The target was eukaryotic translation initiation factor 5A.

Target sequence: MSDEEHQFESKADAGASKTYPQQAGTIRKGGHVLIKTRPCKVVEVSTSKTGKHGHAKCHFVAIDIFNGKKLEDIVPSSHNCDVPHVTRTDYQLIDISEDGYVSLLTENGSTKDDLKLPTDETILAQLKDGFADGKDLVVSVMASMGEEQICAVKEISGGAK

Starting binder sequence: DPLLMDVIRRLENIFKWLDMVEGEVYEFEIYHEFEGYDYKADADVVKRNGIYILLYANITRLN

All structures and the effects of all replacements were predicted computationally, not measured.

## Mutant 1: W17M and E29Y

All told, the W17M/E29Y mutant was predicted to bind more weakly than the starting design, which remained the template (the best design so far). In the template, Trp17 on the binder's first helix lay against target His59, Glu72 and Ile74 and hydrogen-bonded to Glu72. Glu29, on the binder's first strand, paired through its backbone with target Thr47. The mutant could not be placed reliably on the target. Methionine lacks tryptophan's broad ring and hydrogen-bond donor, but either replacement could have been responsible.

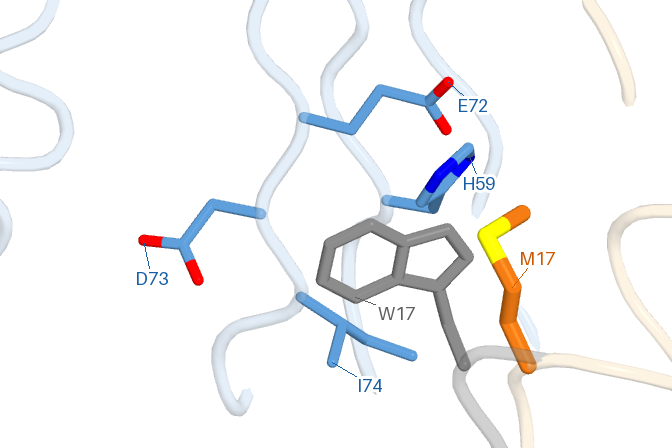
W17M laid onto the template's pose, with the old side chain gray, the new one orange, and target His59, Glu72, Asp73 and Ile74 blue. Only one of the repeated predictions is pictured each time, with dashes for its possible hydrogen bonds; the text counts only contacts that most of the models share.

## Mutant 2: W17V and E29N

Judged against the template, the W17V/E29N mutant had a looser predicted hold on the target and was set aside. No dependable binding arrangement emerged. Valine was probably too short to cover the target's His59, Glu72 and Ile74, while asparagine, which is less suited to strands, may have disturbed the pairing with target Thr47. Their effects could not be separated.

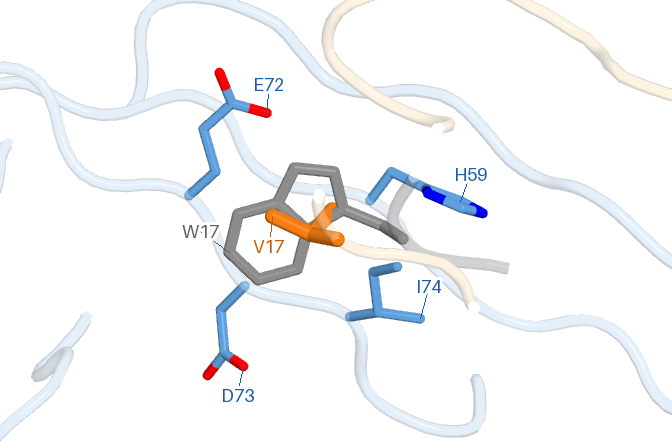
W17V beside target His59, Glu72, Asp73 and Ile74.

## Mutant 3: E27K and E29M

For E27K with E29M, the computed binding outlook was negative, and the template was kept. Binder Glu27 and Glu29 had formed backbone hydrogen bonds with target Lys49 and Thr47, respectively, and Glu27 had also rested against that lysine. The mutant's position on the target was uncertain. A new positive charge beside target Lys49 may have been repulsive, although the methionine could also have contributed.

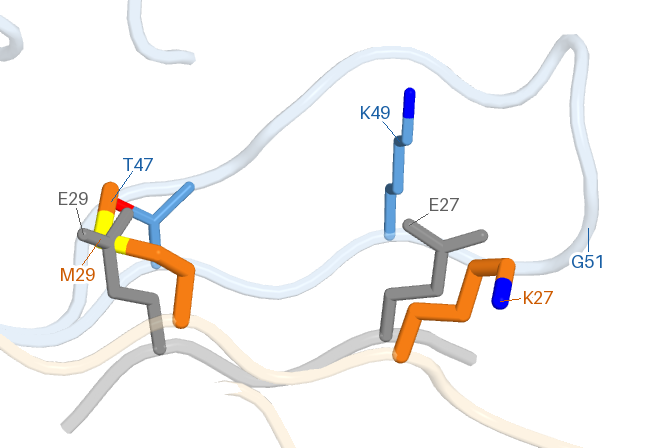
E27K and E29M with target Thr47, Lys49 and Gly51.

## Mutant 4: Y26W

Y26W was a probable wash for predicted binding and was not adopted. Tyr26, on the binder's first strand, had touched target Thr50, whereas the larger tryptophan extended over Ser48 and Lys49 as well. Binder Trp17 also gained a hydrogen bond to target His59. The broader contact brought no evident advantage.

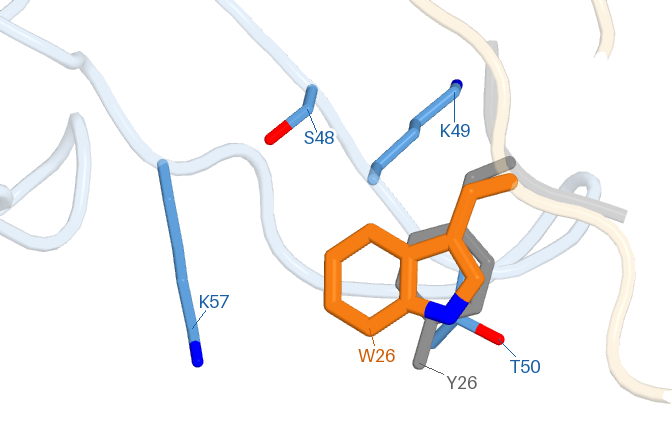
Y26W with target Ser48, Lys49, Thr50 and Lys57.

## Mutant 5: R10Q

When R10Q was put into the binder, predicted affinity fell, so arginine was retained. From the first helix, binder Arg10 had leaned on target Glu44 and formed a salt bridge with it. With glutamine, no reliable complex was obtained. The shorter, neutral side chain cannot form that ion pair, which suggested that charge, reach or both mattered here.

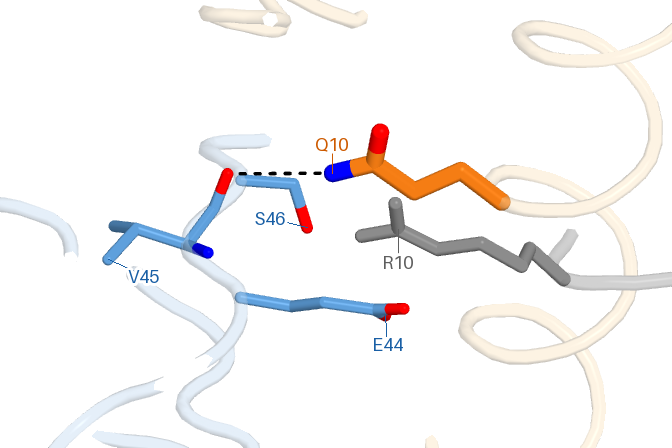
R10Q near target Glu44, Val45 and Ser46.

## Mutant 6: W17S

Introducing W17S gave looser predicted binding, and the template stood. The binder no longer had a well-defined placement. Serine is far too small to reproduce the indole ring's packing against target His59, Glu72 and Ile74, and probably could not reach Glu72 for a hydrogen bond. Because it was made alone, this replacement pointed directly to binder Trp17 as an anchor.

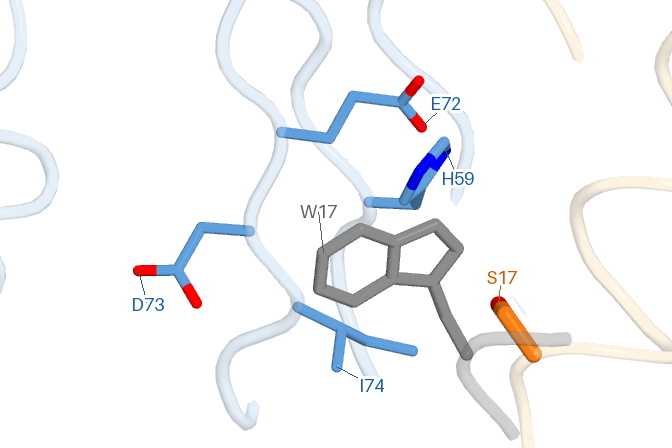
W17S laid onto the template's pose, with target His59, Glu72, Asp73 and Ile74.

## Mutant 7: W17S and I30V

Overall, the W17S/I30V mutant was expected to bind more weakly than the template, and neither replacement was kept. Ile30, on the binder's first strand, had sat against target Ser46, but the mutant's contacts could not be assigned with confidence. Losing the tryptophan was enough to explain the decline, and the valine did not rescue it.

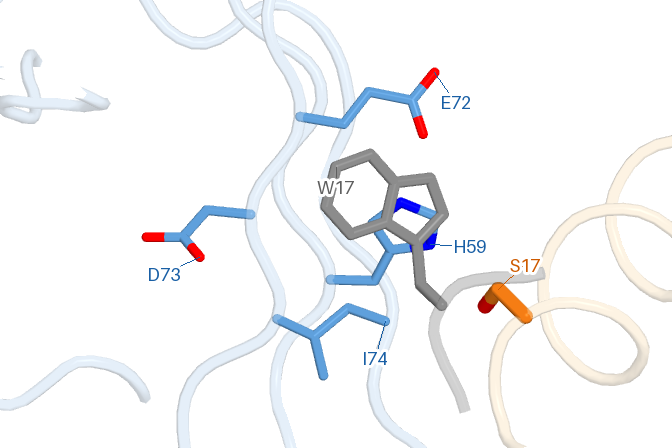
W17S beside target His59, Glu72, Asp73 and Ile74.

## Mutant 8: N49D

Compared with the template, the N49D mutant's modelled hold was neither firmer nor looser, and asparagine stayed. Neither residue at this binder loop position made lasting contact with the target, so the added negative charge presumably had no partner there to attract or repel.

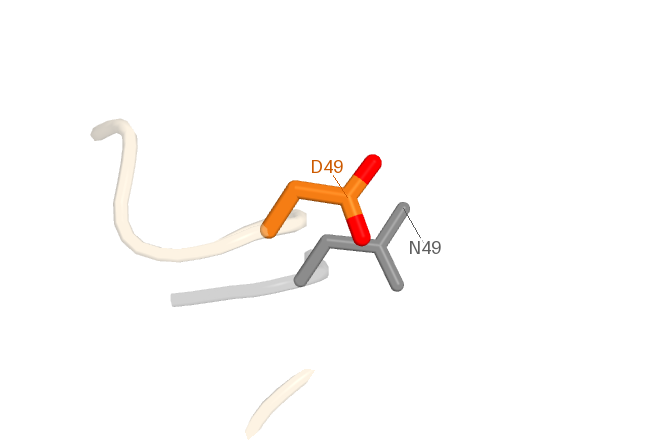
N49D, with no target residue near enough to be drawn.

## Mutant 9: E24D

The predicted binding outlook for E24D was neutral, leaving the template unchanged. Glu24, in the loop before the binder's first strand, had hydrogen-bonded to target Thr50. Aspartate, with the same charge but one methylene group fewer, only grazed that residue. The bond therefore appeared dispensable, as exposed hydrogen bonds that compete with water often are.

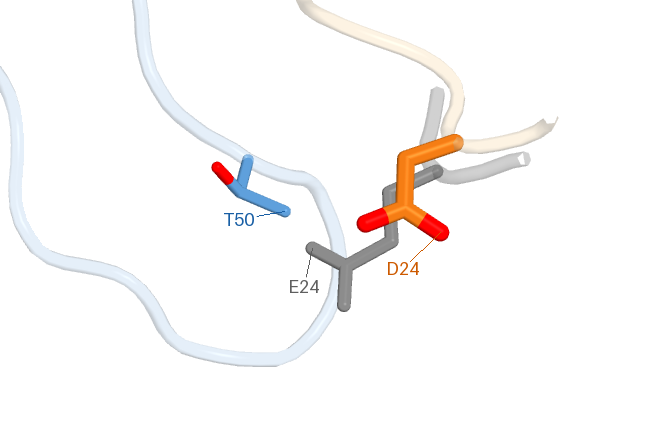
E24D next to target Thr50.

## Mutant 10: I30V

I30V alone made no appreciable difference to computed binding and was not carried forward. Valine preserved the packing against target Ser46, although binder Glu27 ceased to rest on target Lys49. Isoleucine and valine are both β-branched and well suited to strands, which may explain the tolerance.

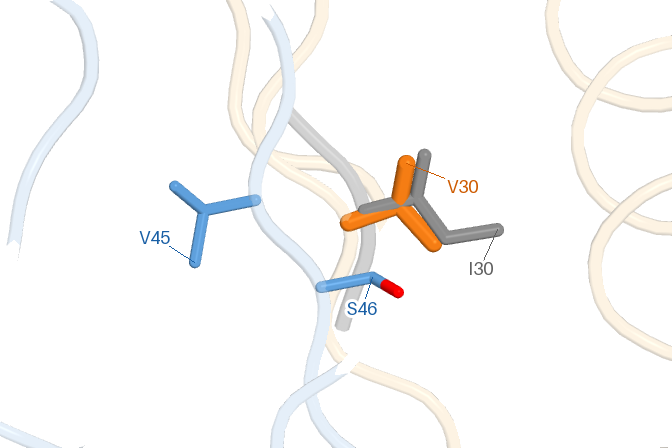
I30V with target Val45 and Ser46.

## Mutant 11: A57V

With A57V in the binder, predicted affinity rose, and this mutant became the template. Position 57 lay on the binder's third strand, where neither alanine nor valine consistently touched the target. Elsewhere, the backbone of binder Val25 gained a hydrogen bond to target Thr50. The bulkier, strand-favoring valine may have steadied the binder's fold, but no direct contact explained the gain.

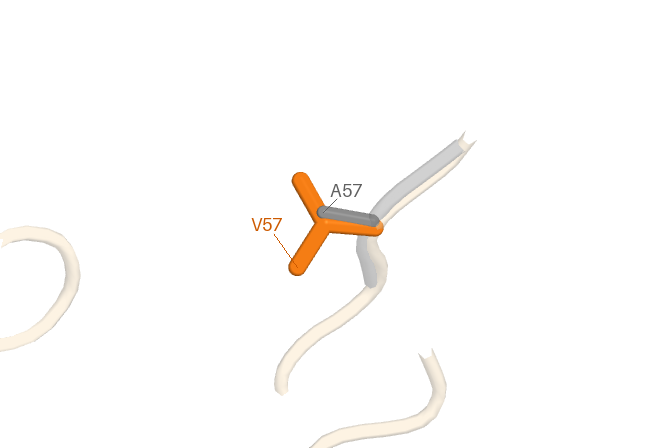
A57V, with no target residue close enough to show.

## Mutant 12: Y26F and E35R

Introducing Y26F and E35R together gave much tighter predicted binding, and both entered the template. Binder Phe26 lay against target Thr50 as tyrosine had, while binder loop position 35 made no persistent target contact with either side chain.

The contacts shifted elsewhere. Binder Trp17 gained a hydrogen bond to target His59, binder Ile30 reached target Glu44, and binder Asp38 took over from Glu33 as the salt-bridge partner of target Lys29. Binder Arg10 lost a hydrogen bond to the backbone of target Val45. This mutant alone could not show which replacement mattered.

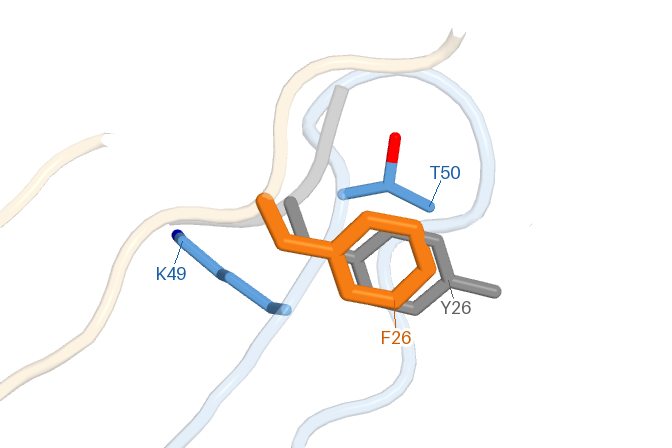
Y26F with target Lys49 and Thr50.

## Mutant 13: F26Y

All told, the F26Y reversion was predicted to bind far more weakly, so phenylalanine was retained. Tyrosine touched target Lys49 as well as Thr50, and binder Val25 gained a backbone bond with target Gly51. However, the links from binder Trp17, Ile30 and Asp38 that had appeared in the previous mutant were lost.

Since binder Arg35 was still present, the earlier gain evidently depended on Phe26. Tyrosine differs only by a hydroxyl, whose bulk or need for a hydrogen-bond partner may have altered how the binder sat.

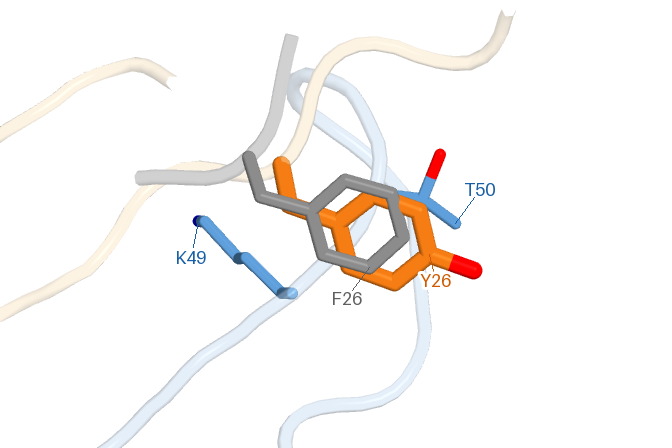
F26Y with target Lys49 and Thr50.

## Mutant 14: H32Y

Judged against the template, the H32Y mutant had a firmer predicted hold, and it became the new template. His32, on the binder's first strand, had only brushed target Lys29, Val43 and Glu44, whereas tyrosine settled against Glu44. Its larger ring probably covered more of the aliphatic part of that side chain, which binder Arg10 and Ile30 also contacted.

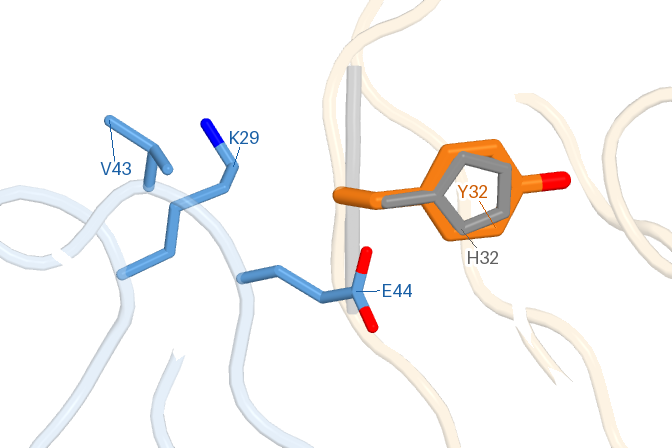
H32Y near target Lys29, Val43 and Glu44.

## Mutant 15: E29S

For E29S, the modelled binding outlook was neutral, and glutamate was kept. Serine maintained the main-chain hydrogen bonding to target Thr47. Such pairing does not directly involve the side chain, which probably explained why a smaller, uncharged residue served equally well.

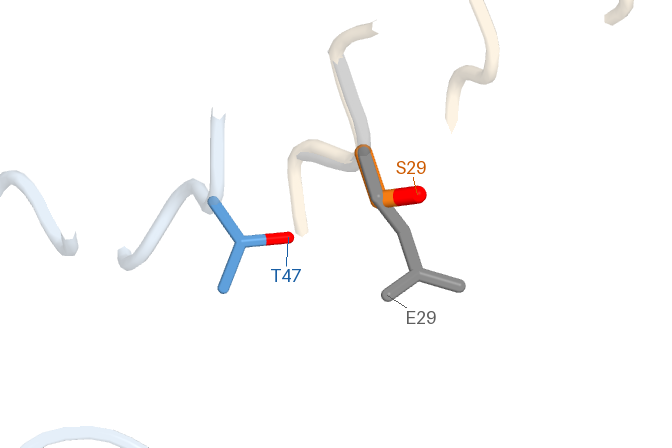
E29S opposite target Thr47.

## Mutant 16: W17R and Y32W

W17R with Y32W was a large impairment to predicted binding, and both were discarded. Binder Trp32 lay against target Glu44 as tyrosine had. Binder Arg17 still touched target His59 and Glu72 and formed a salt bridge with the latter, but it lacked tryptophan's hydrogen bond to His59 and its packing against Asp73 and Ile74. Binder Leu18 also lost contact with target Ile74.

These losses suggested that an ion pair could not substitute for the broad aromatic surface, although a contribution from Y32W was not excluded.

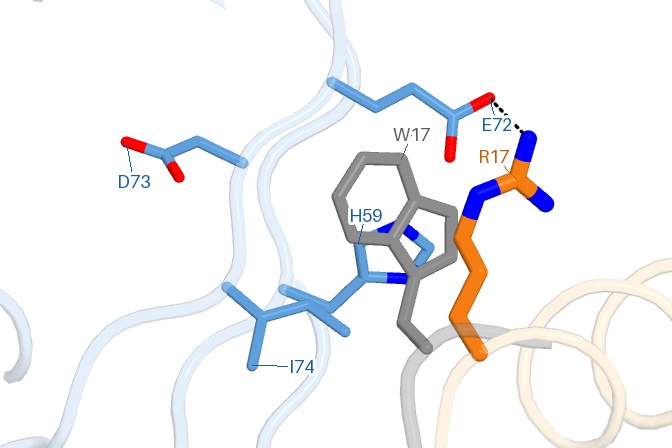
W17R with target His59, Glu72, Asp73 and Ile74.

## Mutant 17: F26L

When F26L was placed in the binder, expected affinity held steady, and the template was unchanged. Leucine contacted target Lys49 in addition to Thr50. The hydrogen bonds from binder Trp17 to target His59 and from the binder's Val25 backbone to target Thr50 disappeared at no evident cost, so neither seemed decisive. Binder position 26 apparently needed a moderately sized nonpolar side chain, aromatic or not.

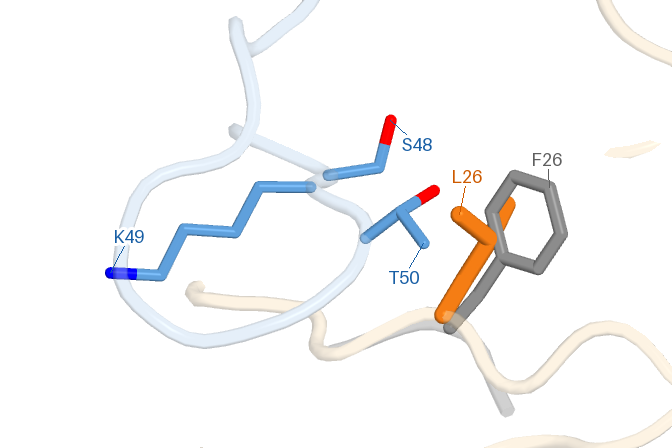
F26L with target Ser48, Lys49 and Thr50.

## Mutant 18: V25N

Introducing V25N left predicted binding about the same, and it was not adopted. Like valine, asparagine at this binder loop position hydrogen-bonded to target Thr50 through its backbone, consistent with a minor role for the side chain.

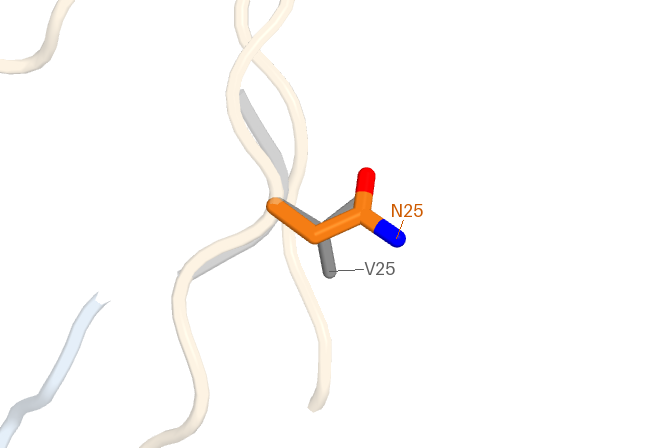
V25N, with no target residue close enough to be drawn.

## Final design and predicted preferences

The best design was mutant 14, which carried Y26F, H32Y, E35R and A57V. It had a confidently modelled interface and was predicted to bind far more strongly than the starting design.

Final binder sequence: DPLLMDVIRRLENIFKWLDMVEGEVFEFEIYYEFRGYDYKADADVVKRNGIYILLYVNITRLN

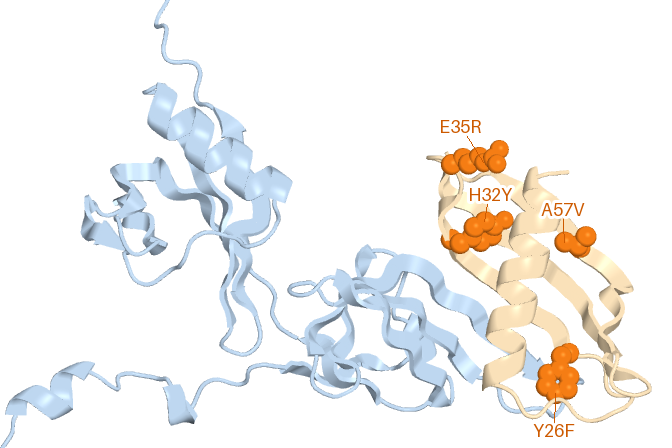
The final complex, with the target pale blue, the binder pale orange, and side chains that differ from the start as orange spheres.

The predictions favored a binder that paired a strand with the target's sheet, using the backbones of binder Glu27, Glu29 and Tyr31 against target Lys49, Thr47 and Val45. This strand tolerated serine at 29 and valine at 30, and did better with tyrosine than histidine at 32, against target Glu44. At binder position 26, against target Thr50, phenylalanine was preferred and leucine matched it. Tyrosine did far worse, and tryptophan had done no better than tyrosine, suggesting that extra bulk or a polar group was unwelcome.

On the binder's helix, the predictions favored a long, positive side chain at 10 for target Glu44, and tryptophan at 17 to cover target His59 and Glu72 through Ile74. Away from the interface, valine was preferred to alanine at binder position 57. The changes to avoid were replacing binder Trp17, which fared worse in every mutant tried, exchanging Arg10 for glutamine, restoring the hydroxyl at 26, and combining E27K with E29M.